# Reshaping a minibinder against a Pseudomonas XRE regulator

A methionine on one of the target's helices lay at the centre of this site, its flexible side chain met by the binder's third helix. The target was an XRE family transcriptional regulator from Pseudomonas, possibly a single domain of it, and the binder was a 94-residue helical miniprotein. All structures and binding effects described here were computed, and none was measured.

Target sequence: MEESTGNVYQDLGVGDAYEMQTKAEAVMKLAALMETAQMSGIEAAEKLEISLEKLEGMLRVRFRDIPSATISKYLNQISVKEA

Starting binder: DLERLAKKLNEQFEEVQEIAEGGDKDEEAADRLDDLLADANKGLVVAEEKIKTSPDPTERKAYMKILKRLQRLILRIMALSEIVIEAIEARKSQ

Co-folded model of the target and the binder:
Amino acid sequence: MEESTGNVYQDLGVGDAYEMQTKAEAVMKLAALMETAQMSGIEAAEKLEISLEKLEGMLRVRFRDIPSATISKYLNQISVKEA
Amino acid sequence: DLERLAKKLNEQFEEVQEIAEGGDKDEEAADRLDDLLADANKGLVVAEEKIKTSPDPTERKAYMKILKRLQRLILRIMALSEIVIEAIEARKSQ
């Protein structure tokens, strides 16, 4: 129980609200990183080693069936600068 | 300006929320939410750039406040999108 910004998934009655908000926060950060770096969906999908279809679905909030740990892994992967 | 954008996007989100509660225009709601998400993400990036480049601490604090409003709005958009997408998929399963 950390921030009192409220859980927006709980406010809207979405099941597993804590996990869903964790996923949403990770996806929001992923989208912001892509936008800041002007990274295309194709480039991001290649970096994450997933299909473009999966990436685009995730960015369009289709992540209920994706474990939060998996999305967090993707966020870490896209955040790592390759030398 | 970012304050006006955040206010406008919040008003648009509330309109979509009413549409989604009606339940018979889920595809329209999903489409509007996609547009809102794109606009909110762009606003978020602009706010981050303003914070990074502003030399004035007071200005940075004001932009940080807008950034947090946009982050919260984005989370609300995502949560409603999940509800709407689930409803659409439930209908396709019929």
């Amino acid at each position: 129980m950390e921030e009192s910004t409220g859980n927006v998934y709980q406010d809207l009655g979405v099941g597993d609200a804590y996990e869903m908000q964790t996923k949403a926060e990770a996806v929001m950060k992923l989208a912001a990183l892509m936008e800041t770096a002007q990274m295309s969906g194709i480039e991001a999908a290649e970096k994450l080693e997933i299909s473009l279809e999966k990436l685009e679905g995730m960015l369009r909030v289709r992540f209920r069936d994706i474990p939060s740990a998996t999305i967090s892994k993707y966020l870490n992967q896209i955040s790592v600068k390759e030398a | 300006d970012l304050e006006r954008l955040a206010k406008k996007l919040n008003e648009q989100f509330e309109e979509v929320q009413e549409i989604a509660e009606g339940g018979d225009k889920d595809e329209e709601a999903a489409d509007r939410l996609d547009d809102l998400l794109a606009d909110a993400n762009k606003g978020l990036v602009v706010a981050e750039e303003k914070i990074k480049t502003s030399p004035d601490p007071t200005e940075r604090k004001a932009y940080m406040k807008i950034l947090k409003r946009l982050q919260r709005l984005i989370l609300r958009i995502m949560a409603l999108s999940e509800i709407v997408i689930e409803a659409i998929e439930a209908r396709k399963s019929q």

That methionine, Met28, belonged to a nonpolar target surface that included Val8, Met20, Ala24 and Val61, bordered by Arg60, Arg62 and Arg64. Each round altered the baseline, meaning the best design so far, and every substituted residue was the binder's.

## Round 1: Position 82

Tyrosine went in place of Glu82, which had touched target Met20 and formed a salt bridge with target Arg64. In the model, this appeared to leave binding unaffected, and the baseline stayed. The ring met target Val14, Met20 and Val61, so added packing may have offset the lost charge pair.

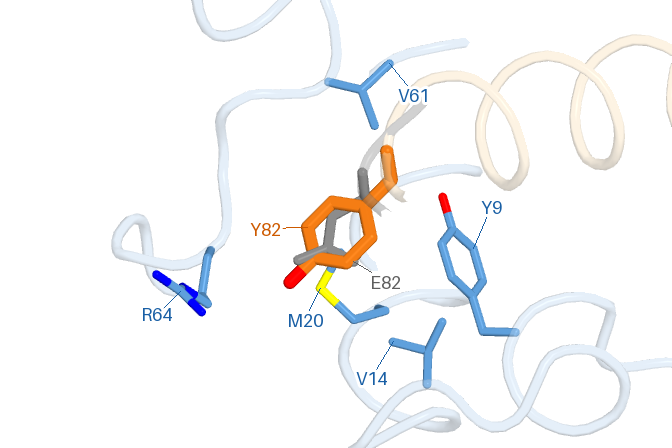
Tyrosine (orange) in place of Glu82 (gray), with target Val14, Met20, Val61 and Arg64 in blue. Here and below, any dashes link polar atoms that lie close in one sampled model; the text counts only contacts that most of the models share.

## Round 2: Positions 75 and 86

This round put tyrosine in place of Leu75, which had nestled among target Val8, Ala24, Glu25 and Met28, and aspartate in place of Glu86, a partner of target Arg64. Predicted affinity declined sharply, and the variant was dropped. No reliable bound arrangement emerged. Crowding by the ring was plausible, though the shorter acid could also have mattered.

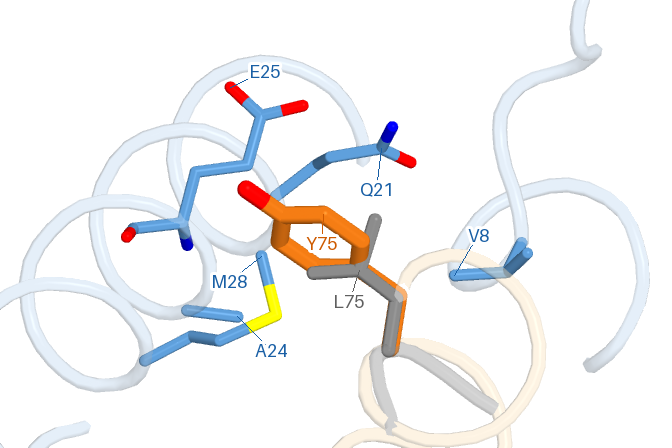
Tyrosine in place of Leu75, overlaid on the earlier pose beside target Val8, Ala24, Glu25 and Met28.

## Round 3: Positions 34 and 79

Threonine went in place of Asp34, which had paired with target Arg60, and phenylalanine in place of Ala79, which had rested against target Val8 and Tyr9. I'd call the pair a heavy loser for predicted binding, and it was discarded. The binder could not be placed with confidence, perhaps because an acid was gone or because a ring could not fit alanine's space.

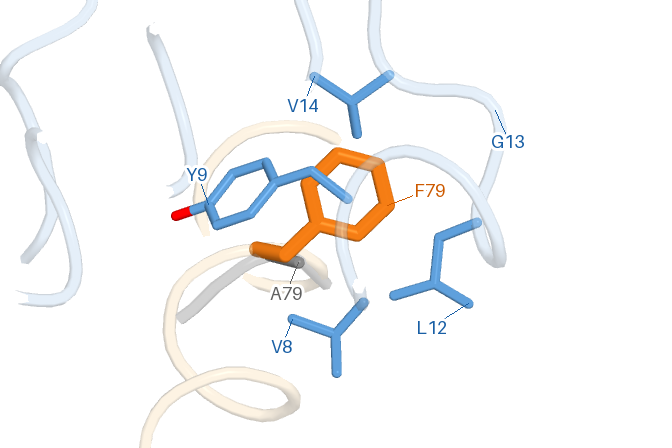
Phenylalanine in place of Ala79, overlaid on the earlier pose near target Val8, Tyr9 and Leu12.

## Round 4: Position 82

Methionine was modelled in place of Glu82, the neighbour of target Met20 and Arg64. It appeared to leave binding about the same and was not kept. It lay against target Tyr9, Met20 and Val61, again suggesting an even exchange of salt bridge for nonpolar contact.

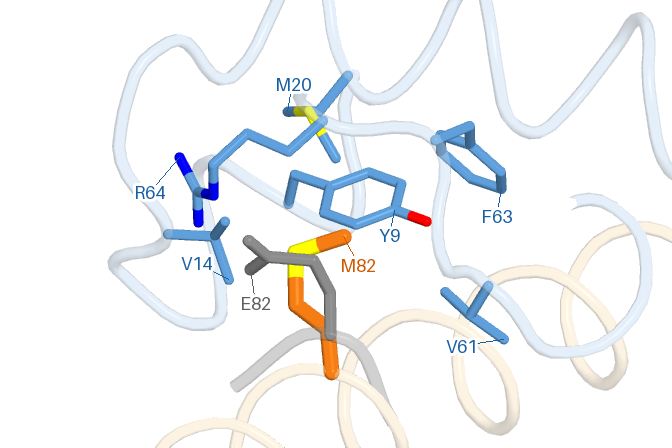
Methionine in place of Glu82, with target Tyr9, Met20, Val61 and Arg64.

## Round 5: Positions 48, 76, 80 and 82

Arginine in place of Glu48 and isoleucine in place of Leu80 changed residues that had grazed target Thr36 and Leu12, respectively. With them came histidine in place of Arg76, which had touched target Val8, and arginine in place of Glu82, beside target Met20 and Arg64. Computed affinity fell steeply, and the baseline stood. No dependable complex was found. Repulsion between the new Arg82 and target Arg64 was one possible cause.

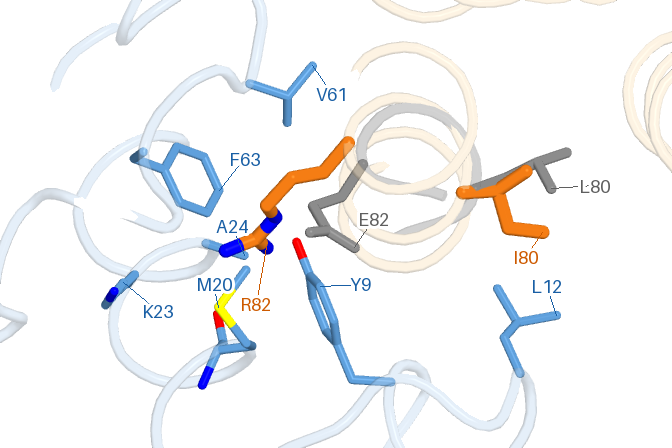
Arginine in place of Glu82 and isoleucine in place of Leu80, overlaid on the earlier pose near target Tyr9, Leu12 and Met20.

## Round 6: Positions 74 and 81

Valine went in place of Ile74, which had leaned on target Met28, and threonine in place of Ser81, next to target Val61. I'd call this a winner for predicted binding, and it became the baseline. Both residues kept their partners, so the contacts did not explain the gain. Threonine's extra methyl group may have suited the nonpolar valine it faced.

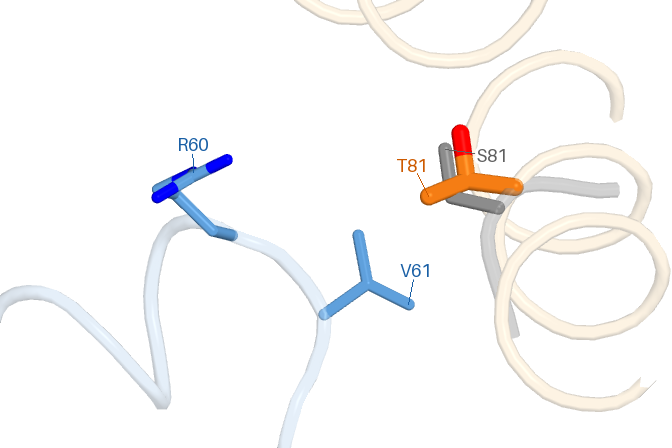
Threonine in place of Ser81, with target Arg60 and Val61.

## Round 7: Positions 82 and 86

The substitutions were aspartate in place of Glu82 and glutamine in place of Glu86. Both glutamates had paired with target Arg64, and the first had also touched target Met20. Modelled binding appeared enhanced, and both changes were carried forward. Asp82 kept those partners and added target Tyr9, while Gln86 lay against Arg64 without a salt bridge. One acid may have been enough for that arginine.

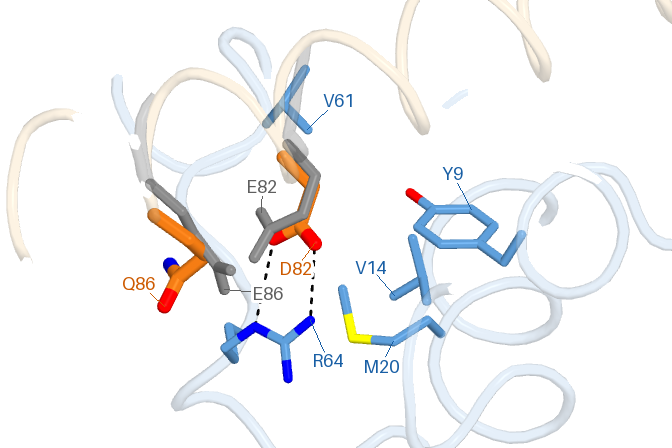
Aspartate in place of Glu82 and glutamine in place of Glu86, with target Tyr9, Met20 and Arg64.

## Round 8: Positions 34, 75, 78 and 85

At the centre, tyrosine went in place of Leu75 and leucine in place of Met78, both of which had covered target Ala24 and Met28. At the edge came glutamine in place of Asp34, the partner of target Arg60, and tryptophan in place of Ile85, which had touched target Arg62. Predicted affinity declined greatly, and nothing was kept. The model offered no trustworthy placement. Tyr75 had now appeared in two large setbacks, although never alone.

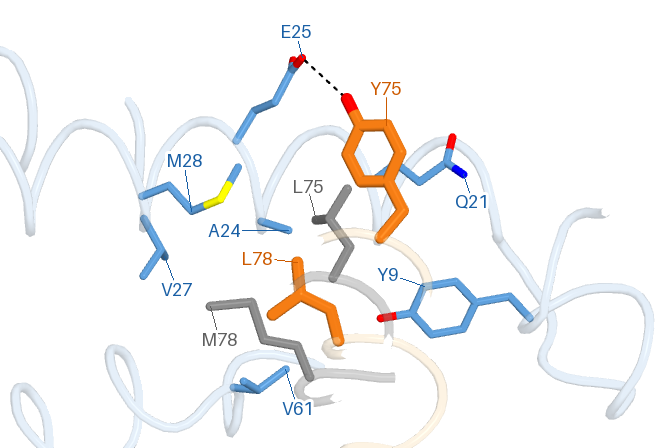
Tyrosine in place of Leu75 and leucine in place of Met78, with target Ala24, Val27, Met28 and Val61.

## Round 9: Position 85

Tyrosine went in place of Ile85, which had rested on target Arg62. I'd call it neutral for predicted binding, and isoleucine stayed. The tyrosine touched target Val61 and Arg62 and hydrogen-bonded to the backbone of target Arg60. That bond may only have repaid the cost of displacing water.

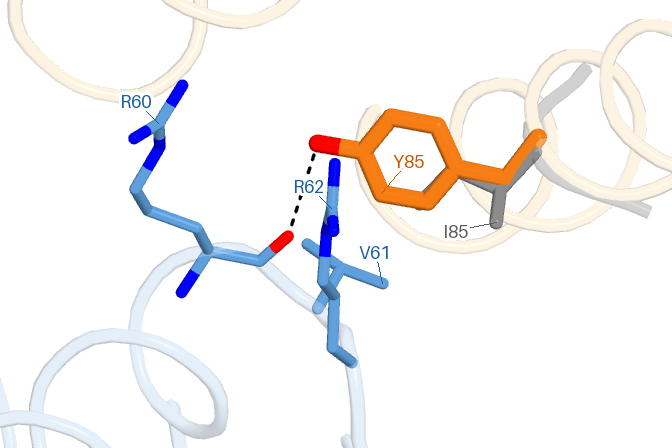
Tyrosine in place of Ile85, with target Arg60, Val61 and Arg62.

## Round 10: Positions 74, 75, 83 and 85

Tyrosine in place of Val74 and valine in place of Leu75 altered two neighbours of target Met28. Alanine went in place of Ile83, which had met target Leu12 and Val14, and threonine in place of Ile85, beside target Arg62. The set appeared to impair modelled binding and was rejected.

Tyr74 still reached target Met28, but Val75 retained only target Val8, Ala83 had no steady partner, and Thr85 merely brushed target Arg62. The smaller side chains probably gave up more packing than new contacts elsewhere restored.

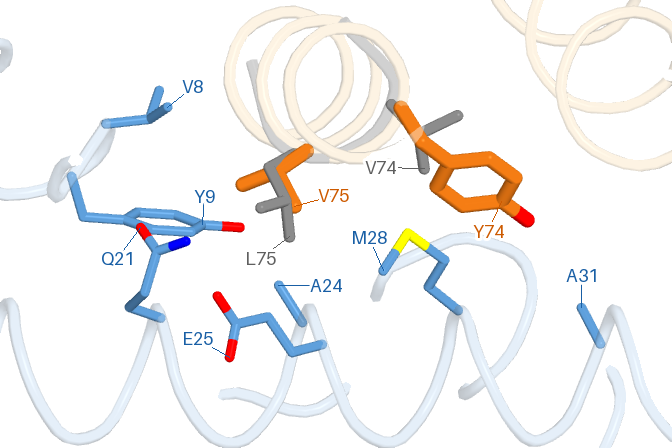
Valine in place of Leu75 and tyrosine in place of Val74, with target Val8, Ala24, Glu25 and Met28.

## Round 11: Positions 13, 16, 76 and 82

Tyrosine in place of Phe13 and isoleucine in place of Val16 changed first-helix residues with no steady target contact. Lysine went in place of Arg76, beside target Val8, and glutamate in place of Asp82, which had engaged target Tyr9, Met20 and Arg64. Computed affinity improved, making this the baseline.

Tyr13 skimmed target Leu12, Ile16 still lacked a partner, Lys76 kept target Val8, and Glu82 held only target Met20. Binder Asp34 and Val45 gained packing against target Arg60 and Ala32, respectively. The helices may have settled differently, but the contacts gave no clear explanation.

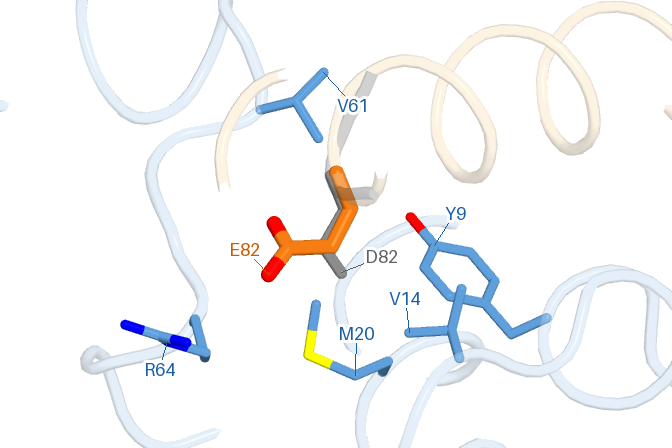
Glutamate in place of Asp82, with target Tyr9, Met20 and Arg64.

## Round 12: Position 72

Histidine went in place of Arg72, which had lain against target Val8. I'd call this one neutral for predicted binding, so arginine remained. Histidine scarcely reached that valine, suggesting that this particular contact contributed little.

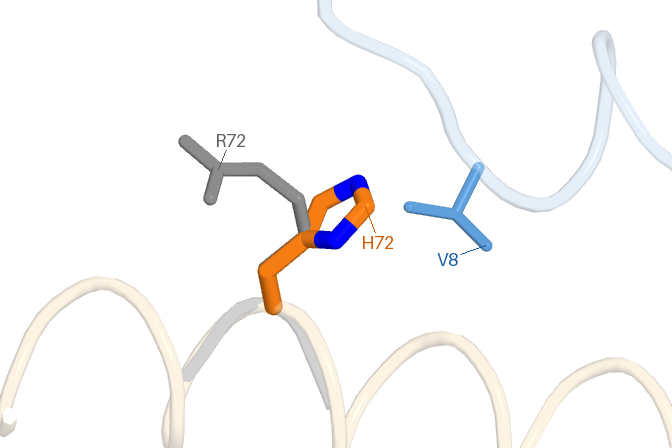
Histidine in place of Arg72, with target Val8.

## Round 13: Positions 34, 41, 76 and 89

Serine went in place of Asp34, then in contact with target Arg60 and Arg62, and tyrosine in place of Glu89, a partner of target Arg64. Lysine went in place of Asn41, which had grazed target Met28 and Ala31, and asparagine in place of Lys76, beside target Val8. Modelled binding appeared severely impaired, and the baseline held. With no credible complex to inspect, the loss of two salt bridges and a new charge beside nonpolar residues were both possible causes.

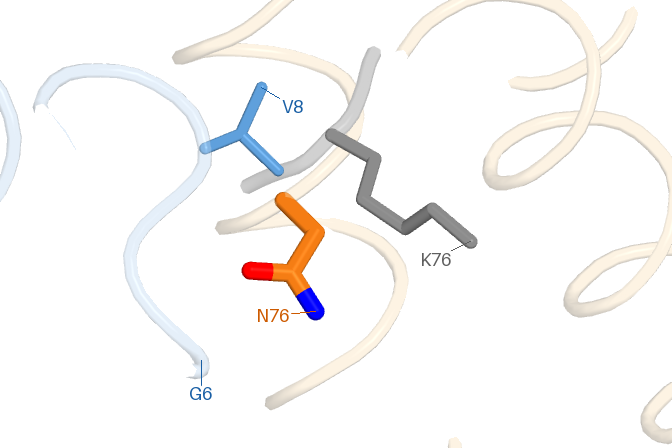
Asparagine in place of Lys76, with target Gly6 and Val8.

## Round 14: Positions 42, 76, 80 and 82

This variant had glutamate in place of Lys42, methionine in place of Lys76 and tryptophan in place of Glu82, residues that had touched target Glu35, Val8 and Met20, respectively. It also had asparagine in place of Leu80, which had brushed target Leu12. Predicted affinity dropped sharply, and the set was abandoned. The binder's placement was uncertain, possibly because of like charges near target Glu35 or tryptophan's bulk.

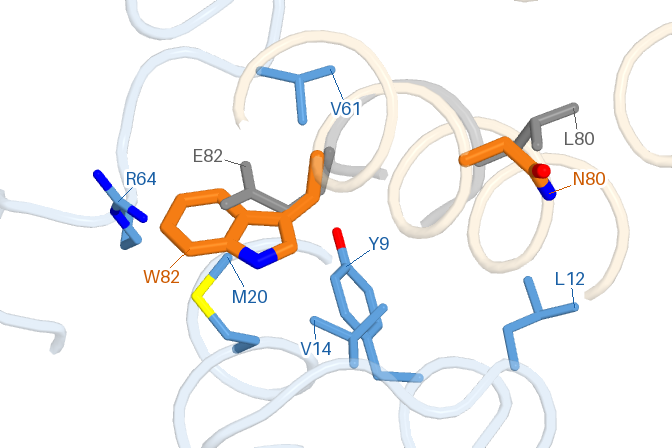
Tryptophan in place of Glu82 and asparagine in place of Leu80, overlaid on the earlier pose near target Leu12, Met20 and Arg64.

## Round 15: Position 41

Isoleucine went in place of Asn41, which had made only glancing contact with target Met28 and Ala31. I'd call it a winner for predicted binding, and it was adopted. Isoleucine packed against both residues, and binder Val45 gained target Thr36. A branched hydrocarbon probably suited this nonpolar patch better than an amide that needed hydrogen-bond partners.

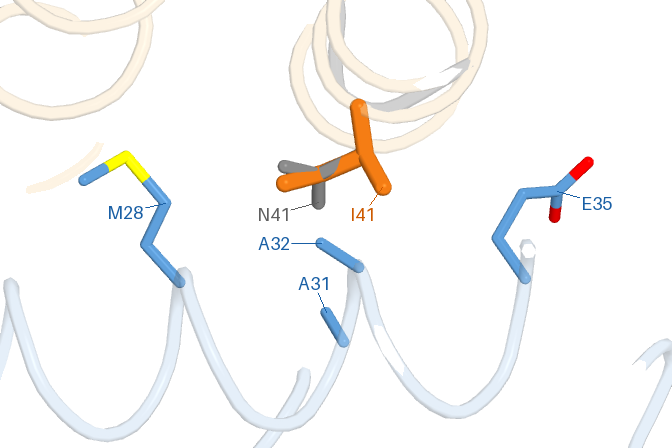
Isoleucine in place of Asn41, with target Met28, Ala31, Ala32 and Glu35.

## Round 16: Positions 45 and 83

Alanine went in place of Val45, which had spanned target Ala32, Glu35 and Thr36, and valine in place of Ile83, then touching target Val14. Modelled binding appeared unaffected, and neither was kept. Ala45 retained only target Glu35, while Val83 met target Leu12. These outer positions seemed to tolerate trimming, at least together.

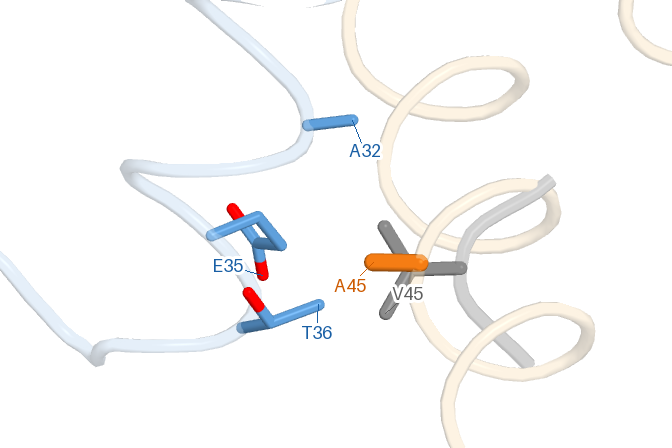
Alanine in place of Val45, with target Ala32, Glu35 and Thr36.

## The resulting design

The best design came from round 15. It was predicted to bind far better than the start, with a confidently modelled interface. Its new residues were Tyr13, Ile16, Ile41, Val74, Lys76, Thr81 and Gln86. Position 82 had returned to glutamate, which paired with target Arg64 in the final model.

Final binder: DLERLAKKLNEQYEEIQEIAEGGDKDEEAADRLDDLLADAIKGLVVAEEKIKTSPDPTERKAYMKILKRLQRLVLKIMALTEIVIQAIEARKSQ

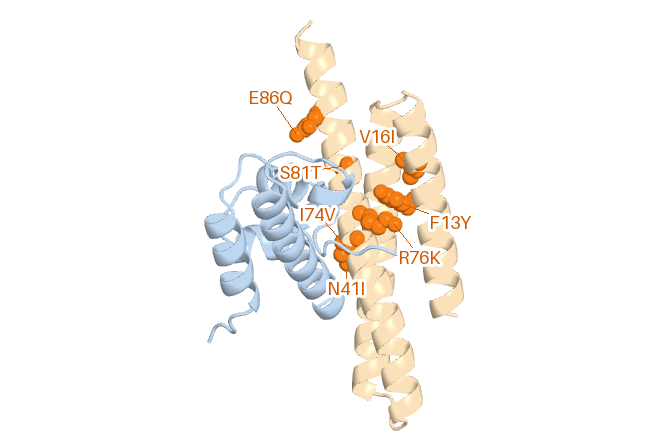
The final complex, with the target pale blue, the binder pale orange and side chains that differ from the start as orange spheres.

## What the target wanted

The predictions favored moderately sized nonpolar side chains around target Ala24 and Met28. Binder Leu75 and Met78 filled the centre, flanked by Val74 and Ile41, while the small Ala79 sat against target Tyr9 and Thr81 met target Val61. Only Ile41 had its predicted benefit isolated by a single substitution.

Near the target's arginines, the predictions favored keeping some acidic partners. Every variant lacking binder Asp34 fared far worse, though each carried other changes. Position 82 accepted glutamate, aspartate, methionine or tyrosine, and position 86 did not need a charge.

The changes to avoid, inferred only from combined substitutions, were aromatic rings at binder positions 75 and 79, arginine or tryptophan at 82, and shrinking several third-helix contacts at once. Extra contacts alone, as tyrosine at 85 showed, did not ensure better predicted binding.